The starting design is a 113-residue nanobody set against a putative restriction endonuclease domain-containing protein from Cyanophyceae. It meets a patchwork of helices, strands and loops, using all three CDR loops and part of its framework.

Target: MIIQSVLGNNLIDFDEFINWYPENSDFHYELHNGVITKMPKQRGKYSQIAGFLMTELSFEIKRLGLPYFIPKDCIIKTDDLSGYEPDVIILNRENLENEPRWERESTIILCQSIKLVIEVVSSNWSDDYALKLDVYETLGISEYWIVDYLGLGGRKFIGYPKQPTLTIYTFENGDYQPRQFRKNETIKSPTFPQLTLNTEIIFRGK

Starting nanobody: QVQLQESGGGLVQAGGSLRLSCAASGNEKGFNSMGWYRQAPGKEREFVAAITIFGTTAYADSVKGRFTISRDNAKNTVYLQMNSLKPEDTAVYYCASANLGYWGQGTQVTVSS

Here is the predicted structure of the unmutated complex.
Amino acid sequence: MIIQSVLGNNLIDFDEFINWYPENSDFHYELHNGVITKMPKQRGKYSQIAGFLMTELSFEIKRLGLPYFIPKDCIIKTDDLSGYEPDVIILNRENLENEPRWERESTIILCQSIKLVIEVVSSNWSDDYALKLDVYETLGISEYWIVDYLGLGGRKFIGYPKQPTLTIYTFENGDYQPRQFRKNETIKSPTFPQLTLNTEIIFRGK
Amino acid sequence: QVQLQESGGGLVQAGGSLRLSCAASGNEKGFNSMGWYRQAPGKEREFVAAITIFGTTAYADSVKGRFTISRDNAKNTVYLQMNSLKPEDTAVYYCASANLGYWGQGTQVTVSS
């Protein structure tokens, strides 16, 4: 959803977006190339999958004693005209002292602070999904999951016949390298090499 | 494989300036997020400054207002302009690719009082 008409015709930079962001909003917003975009309210299954992943990954972090955590809310400032609010993000606690916008604005700008980004696919998969993949690859974010629990992605992303698919992109030698998991396969995460989750459990959100 | 080469270090009096350069070669596609770090004798390595491929910067509090990081993407080079240098800035300065874990060999900066 686009809010451009409410704010006039001018492109909004990231600082204006953060100053505009309502403190008590029931909605989440992103900045897409200078245009404030209202994100759809999460549906129950979508929210259940995101919550399940937050829980399971937090247990793995604690089990391994890693200096990571999953914030409730976080914005990635990608450039002067763009910022995204991922469904799940894993941060390195040790890098936060170097993040100049973390304390006041819950905002991350350095890819070394980010261990993992997860997006759960919604009804608007084609535009936000393709844009975010390209931006995260360009920034060099180490690991990116696309959780397509309904098989909504285009054939170039999830193949044919379409089915629920979890794709893990790993940043290697300047490019994302995809690995795909379906049905009851156990996922393979370079960030969590001992993780034993399978896609069936993830897609159920339990 | 990315290789990083620092240059521009040296001996300078307090209040002086130096400009460090970090040239990347081997795989320019992985030259997306670059930073400067420093390590003084007997101390842990600390963050100095970083810059993304889109030009967004971050600085350690100890260098804000004195140091400026910049990049020239056509040359695959990142710069650190260091002004108003203090003896506390004495260290080996390393450039690094934060997203790929590559480090240069370091360049010595010595600030005399």
């Amino acid at each position: 959803m686009i809010i451009q008409s409410v704010l006039g015709n001018n492109l909004i930079d990231f600082d204006e977006f953060i100053n505009w962001y309502p403190e008590n909003s029931d909605f989440h917003y992103e900045l897409h190339n200078g245009v404030i975009t209202k994100m759809p309210k999460q549906r129950g299954k979508y929210s259940q999958i995101a919550g399940f992943l937050m829980t399971e990954l937090s247990f793995e972090i604690k089990r391994l004693g890693l200096p990571y955590f999953i914030p409730k809310d976080c914005i990635i400032k990608t450039d002067d005209l763009s910022g995204y609010e991922p469904d799940v993000i894993i941060l390195n606690r040790e890098n936060l002292e170097n993040e100049p916008r973390w304390e006041r604005e819950s905002t991350i700008i350095l890819c070394q602070s980010i261990k993992l980004v997860i997006e759960v696919v919604s009804s608007n998969w084609s535009d936000d999904y393709a844009l975010k993949l390209d931006v995260y690859e360009t920034l060099g974010i180490s690991e990116y999951w696309i959780v397509d629990y309904l098989g909504l992605g285009g054939r170039k992303f999830i193949g044919y016949p379409k089915q629920p698919t979890l794709t893990i992109y790993t940043f290697e030698n300047g490019d994302y390298q995809p690995r795909q998991f379906r049905k009851n396969e156990t996922i393979k995460s370079p960030t969590f090499p001992q993780l034993t989750l399978n896609t069936e459990i993830i897609f159920r959100g339990k | 494989q990315v290789q990083l080469q620092e240059s521009g270090g040296g001996l300078v009096q307090a209040g002086g300036s130096l400009r460090l350069s970090c040239a990347a070669s081997g795989n320019e596609k992985g030259f997306n997020s670059m930073g400067w770090y420093r390590q003084a004798p007997g101390k842990e390595r600390e963050f100095v400054a970083a810059i993304t491929i889109f030009g967004t910067t971050a600085y350690a509090d100890s260098v804000k207002g004195r140091f400026t990081i910049s990049r020239d993407n056509a040359k695959n080079t990142v710069y650190l302009q260091m002004n108003s240098l203090k003896p506390e800035d004495t260290a080996v300065y390393y450039c690094a690719s934060a997203n790929l874990g590559y480090w240069g060999q370091g360049t010595q900066v010595t600030v005399s009082s």

Residues are numbered sequentially along each chain, not by an antibody scheme. CDR1 reaches target Asn173 to Asp175 and Thr138. CDR2 lies across target Asp79, Ile109, Leu110, Thr138 and Leu139, while CDR3 meets Cys111, Gln112, Gly140 and Phe171. All structures and binding outcomes here are computational estimates, and none has been measured.

## Histidine in place of Tyr102

The binder's Tyr102, in CDR3, only grazes target Asn173. With histidine, predicted affinity is essentially unaltered, so the starting design remains the current lead. His102 finds no steady partner, and the hydrogen bond from binder Tyr37 to target Gln112 disappears at no evident cost.

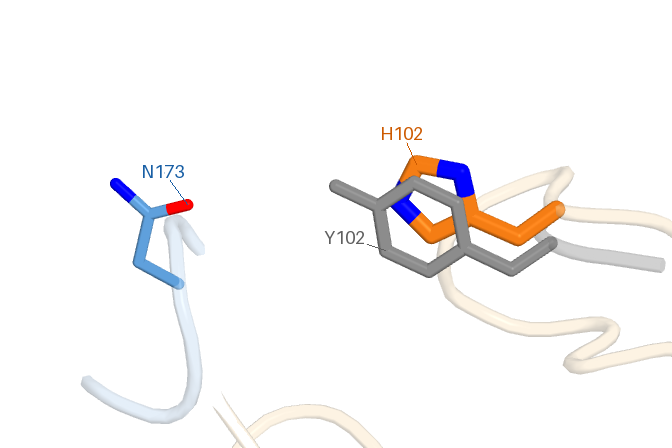
Histidine (orange) in place of Tyr102 (gray), near target Asn173 (blue). Each close-up shows one of several predicted models, with close polar atoms joined by dashes; some don't hold up in repeat predictions, and the text doesn't count them.

## Glutamate in place of Lys29

In CDR1, Lys29 rests on target Gly174 and forms a salt bridge with Asp175. The glutamate mutant is predicted to underperform the current lead by a wide margin. It has no reliable bound position, probably because reversing the charge turns attraction to Asp175 into repulsion.

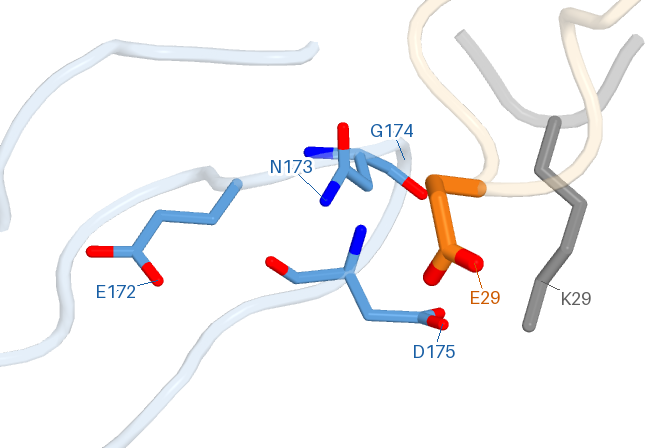
Glutamate in place of Lys29, overlaid on the earlier pose beside target Glu172 to Asp175.

## Aspartate in place of Asn99

Asn99 of CDR3 sits against target Cys111 and Gly140. With aspartate, modelled binding moves sharply downward. No convincing complex emerges. The two side chains are nearly the same shape, so the likely problem is a negative charge with nothing to balance it.

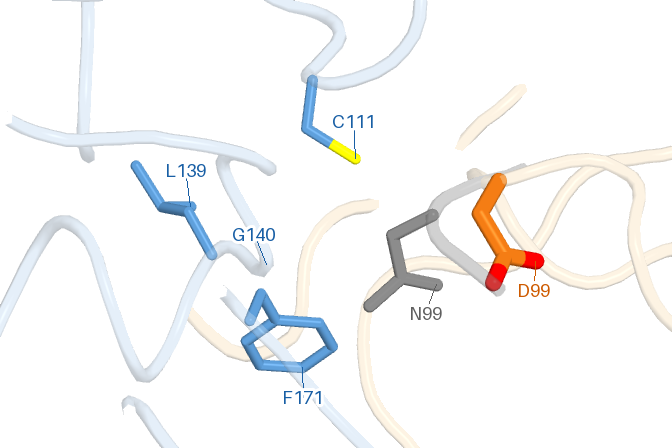
Aspartate in place of Asn99, with target Cys111, Leu139, Gly140 and Phe171.

## Leucine in place of Gly30

Gly30, in CDR1, just brushes target Gly174. For the leucine mutant, predicted binding improves greatly, and it becomes the current lead. Leu30 makes no steady target contact in this model, so the contacts don't explain the gain. Replacing a flexible glycine may help hold the loop in shape.

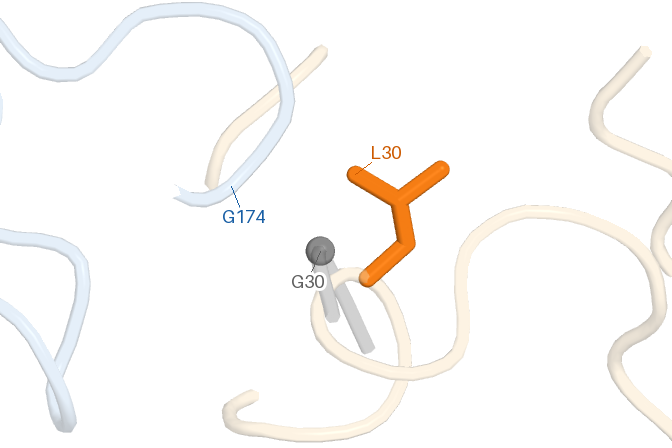
Leucine in place of Gly30, near target Gly174.

## Glycine in place of Ala98

Ala98 in CDR3 leans on the target's helical Gln112. With glycine, computed binding is higher, and the mutation joins Leu30 in the current lead. Gly98 only skims target Cys111 and Gln112, and binder Lys29 loses some packing against Asp175. Removing the methyl group may give CDR3 room or flexibility to settle.

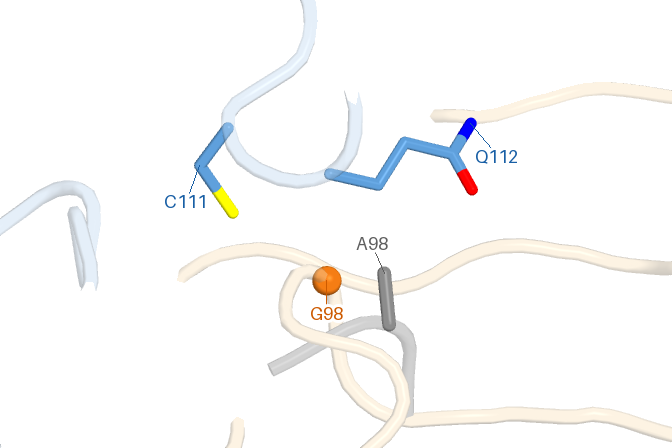
Glycine in place of Ala98, beside target Cys111 and Gln112.

## Threonine in place of Ser33

Ser33 of CDR1 hydrogen-bonds to the backbone of target Leu139. With threonine, predicted binding stays put, and the lead keeps serine. Thr33 loses the bond and only lightly touches target Cys111 and Leu139, suggesting that this bond contributes little.

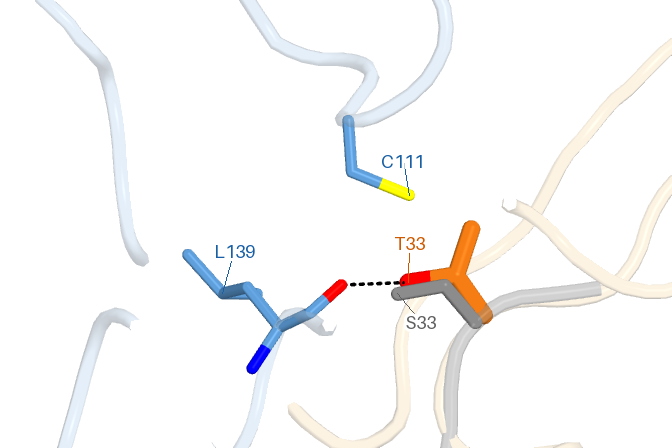
Threonine in place of Ser33, near target Cys111 and Leu139.

## Asparagine in place of Phe54

In CDR2, Phe54 lies against target Asp79, Thr138 and Leu139, bridging a strand and a helix. With asparagine, predicted affinity is compromised. Asn54 keeps the Asp79 contact and bonds to the backbone of target Thr78, but leaves the helix, and binder Thr52 also loses Leu139. The new bond apparently cannot repay the lost ring packing.

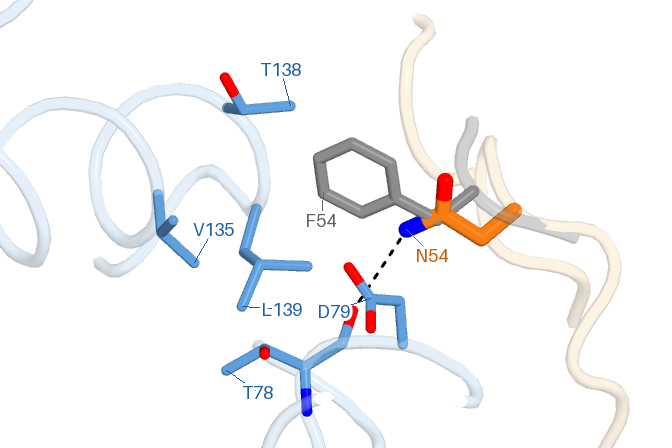
Asparagine in place of Phe54, among target Thr78, Asp79, Thr138 and Leu139.

## Isoleucine in place of Phe54

Here the same binder ring, spanning target Asp79, Thr138 and Leu139, gives way to a branched hydrocarbon. This mutant falls far behind the current lead in predicted binding. The model cannot place it with confidence, which suggests that the site needs a ring's flatness and reach as well as its hydrophobicity.

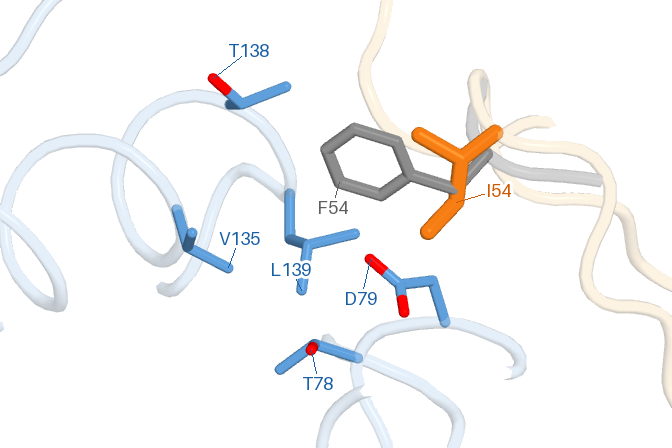
Isoleucine in place of Phe54, overlaid on the earlier pose near target Asp79, Thr138 and Leu139.

## Isoleucine in place of Asn27

Asn27 in CDR1 hydrogen-bonds to the backbone of Asn173, in a target loop. With isoleucine, modelled binding drops steeply. No dependable bound arrangement appears. An isoleucine side chain cannot make that bond, so CDR1 may have lost an anchor.

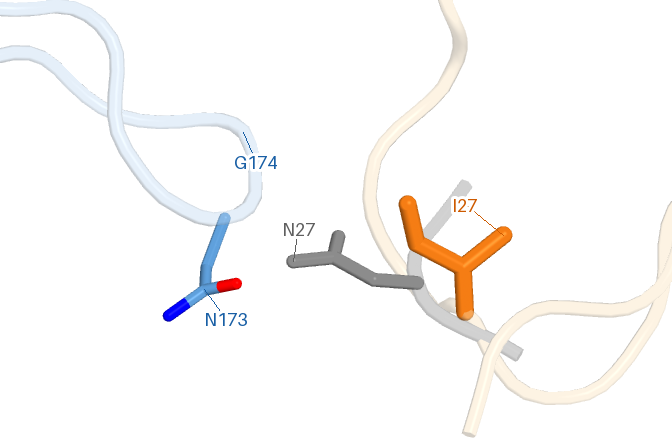
Isoleucine in place of Asn27, overlaid on the earlier pose beside target Asn173 and Gly174.

## Asparagine in place of Thr56

Thr56 of CDR2 rests against target Ile109. For the asparagine mutant, binding is expected to improve, and the current lead now carries Leu30, Gly98 and Asn56. The new residue keeps the Ile109 contact and hydrogen-bonds to target Lys77 and the Thr78 backbone. Binder Ala50 gains contact with target Leu110, while binder Ser33 and Thr52 lose their hold on Leu139. The longer amide's reach to the strand probably explains the gain.

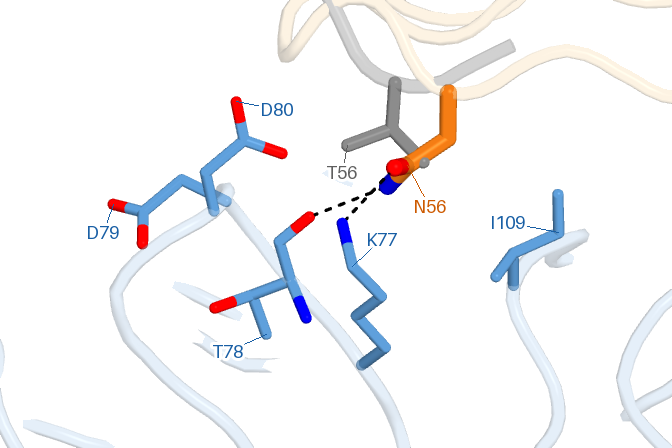
Asparagine in place of Thr56, with target Lys77 to Asp80 and Ile109.

## Arginine in place of Phe54

In the current lead, Phe54 touches target Thr78, Asp79, Thr138 and Leu139. With arginine, computed binding is much lower. Arg54 trades Thr138 for target Val135 and forms a salt bridge with Asp79, while binder Asn56 adds a bond to the Lys77 backbone. These contacts don't explain the drop, though partly burying a flexible, charged chain may cost more than they return.

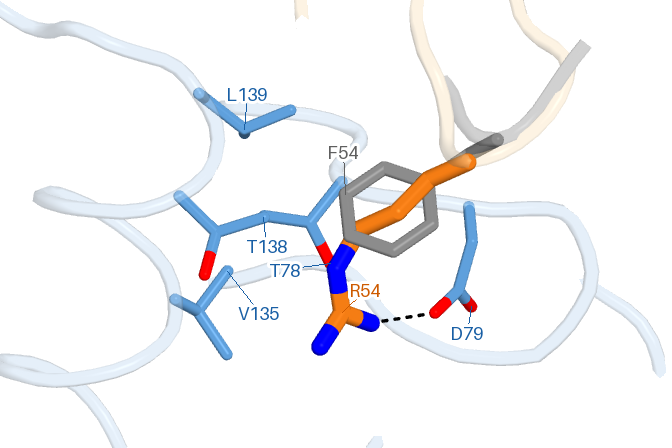
Arginine in place of Phe54, among target Thr78, Asp79, Val135, Thr138 and Leu139.

## Valine in place of Gly98

The binder's Gly98 makes only glancing contact with target Cys111 and Gln112. With valine, predicted binding goes down. Val98 has no stable target contact, although binder Ser33 and Asn99 gain bonds to the target backbone. Since glycine also beats alanine, this spot in CDR3 seems to favor minimal bulk or a freer backbone.

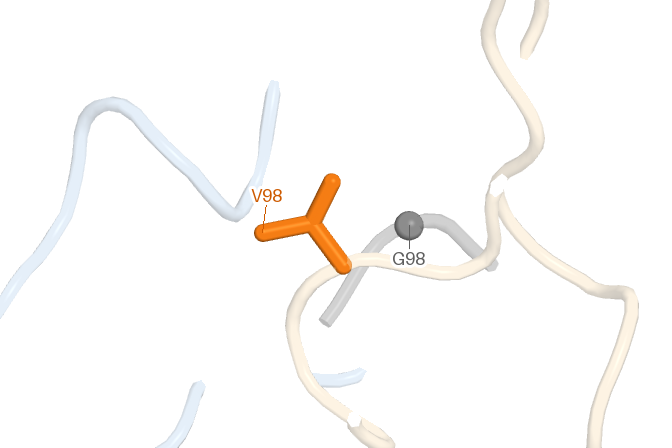
Valine in place of Gly98, with the earlier binder overlaid on the new pose.

## Arginine in place of Leu100

Leu100 of CDR3 has no consistent target partner in the current lead. With arginine, predicted affinity is about the same, and leucine stays. Arg100 reaches target Gln112, but the position is probably exposed enough to accept either side chain.

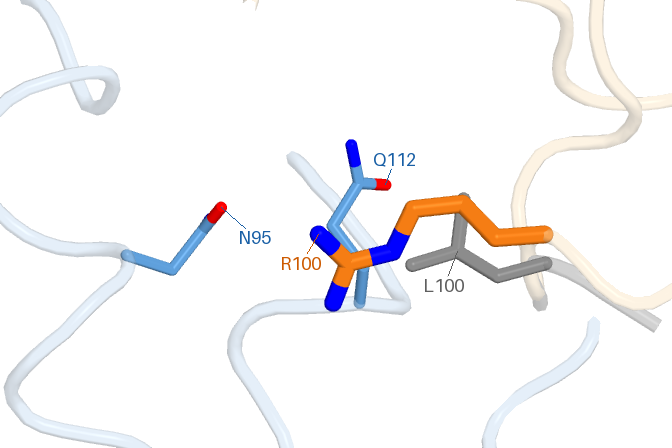
Arginine in place of Leu100, near target Asn95 and Gln112.

## Aspartate in place of Ser33

The binder's Ser33 now only brushes target Cys111 and Leu139. The aspartate mutant roughly matches the current lead in predicted binding and is not kept. Asp33 lies against Cys111 and bonds to its backbone, while binder Asn32 and Ile53 rearrange their contacts around target Thr138 and Leu139. The cost of stripping water from the charge may cancel the benefit.

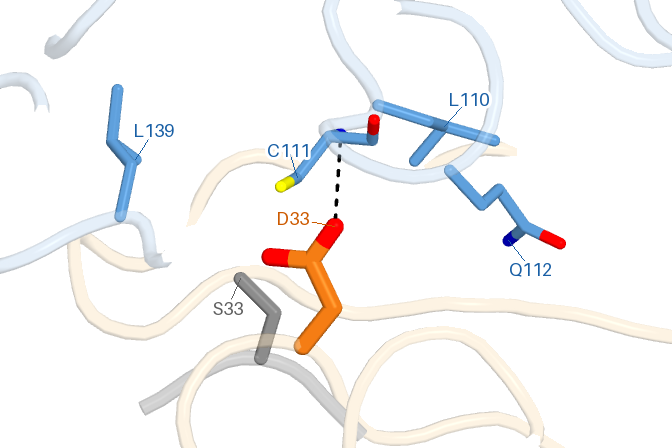
Aspartate in place of Ser33, with target Leu110 to Gln112 and Leu139.

## Tyrosine in place of Phe54

This mutation adds a hydroxyl to the CDR2 ring that covers target Thr78, Asp79, Thr138 and Leu139. Modelled binding moves neither up nor down appreciably, so phenylalanine stays. Tyr54 keeps those contacts except Thr138, supporting the idea that the aromatic ring is what matters.

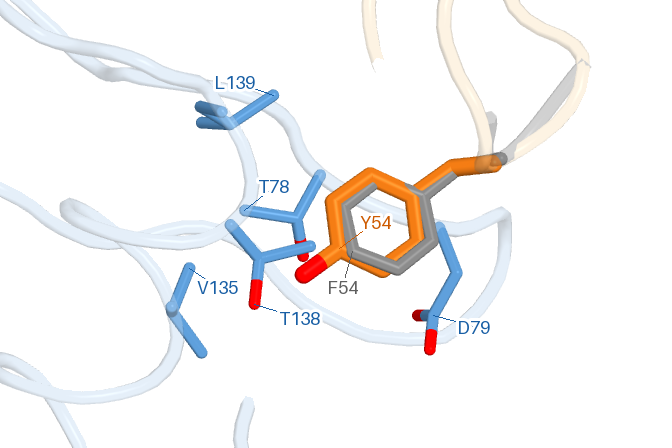
Tyrosine in place of Phe54, among target Thr78, Asp79, Thr138 and Leu139.

## Threonine in place of Ala50

Ala50 in CDR2 sits against Leu110, on a target loop. For the threonine mutant, predicted binding deteriorates. Thr50 still meets Leu110, but binder Tyr37 loses its bond to target Gln112. That loss is harmless in the His102 mutant, so a larger, polar group beside the leucine may be the likelier cause.

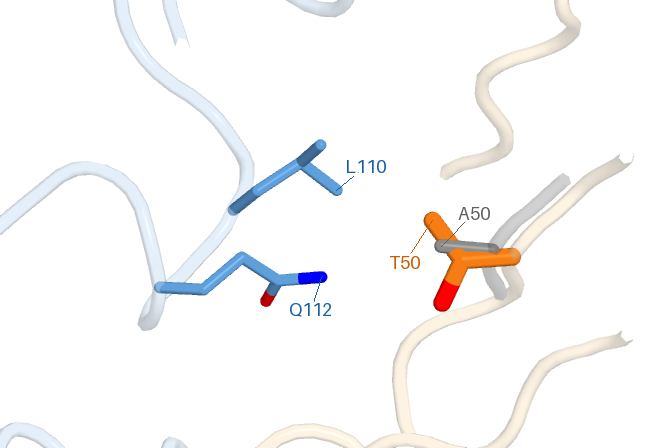
Threonine in place of Ala50, beside target Leu110 and Gln112.

## Threonine in place of Leu30

In the current lead, Leu30 lies against target Asn173 and Gly174. With threonine, computed binding is lower. Thr30 scarcely reaches either, and binder Tyr37 loses its bond to Gln112, although CDR3 gains contacts. Leucine's advantage over both glycine and threonine suggests that a longer, nonpolar side chain seats CDR1 better.

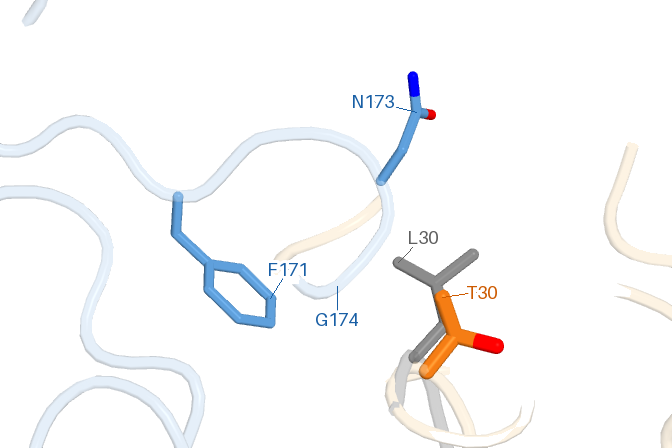
Threonine in place of Leu30, near target Phe171, Asn173 and Gly174.

## Lysine in place of Asn56

The binder's Asn56 bonds to target Lys77 and the Thr78 backbone while touching Ile109. With lysine, predicted binding goes down drastically. No trustworthy complex results. Lysine probably disrupts those bonds and brings a second positive charge close to Lys77.

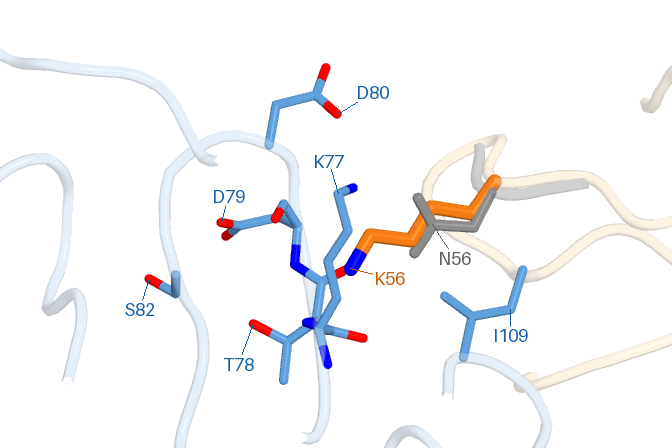
Lysine in place of Asn56, overlaid on the earlier pose near target Lys77, Thr78 and Ile109.

## The final design and what the target wants

The best design has leucine in place of Gly30, asparagine in place of Thr56 and glycine in place of Ala98. Its predicted binding is far better than the starting design's, and its interface is modelled with confidence.

Final nanobody: QVQLQESGGGLVQAGGSLRLSCAASGNEKLFNSMGWYRQAPGKEREFVAAITIFGNTAYADSVKGRFTISRDNAKNTVYLQMNSLKPEDTAVYYCASGNLGYWGQGTQVTVSS

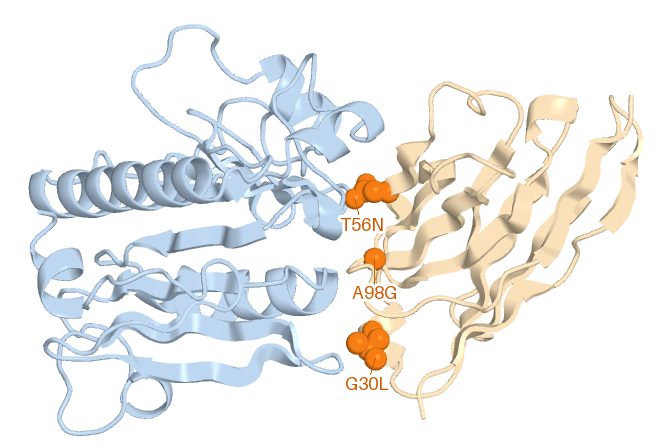
The final complex, with the target pale blue, the binder pale orange and the mutated side chains as orange spheres.

The predictions favor a binder that grips mainly through CDR1 and CDR2. Against target Asn173 to Asp175, that means a hydrogen-bonding Asn27, a positive Lys29 and a sizeable nonpolar Leu30. In CDR2, they favor phenylalanine or tyrosine at 54 to bridge strand and helix, a neutral amide at 56 for target Lys77 and Thr78, and a small Ala50 against target Leu110. CDR3 fares best with glycine at 98 and an uncharged Asn99, while binder positions 33, 100 and 102 tolerate the mutations tried.

The same predictions argue against negative charge at binder positions 29 and 99, positive charge at 54 and 56, a nonpolar side chain at 27, extra bulk at 50 and 98, and giving up the ring at 54, even for a new hydrogen bond or salt bridge.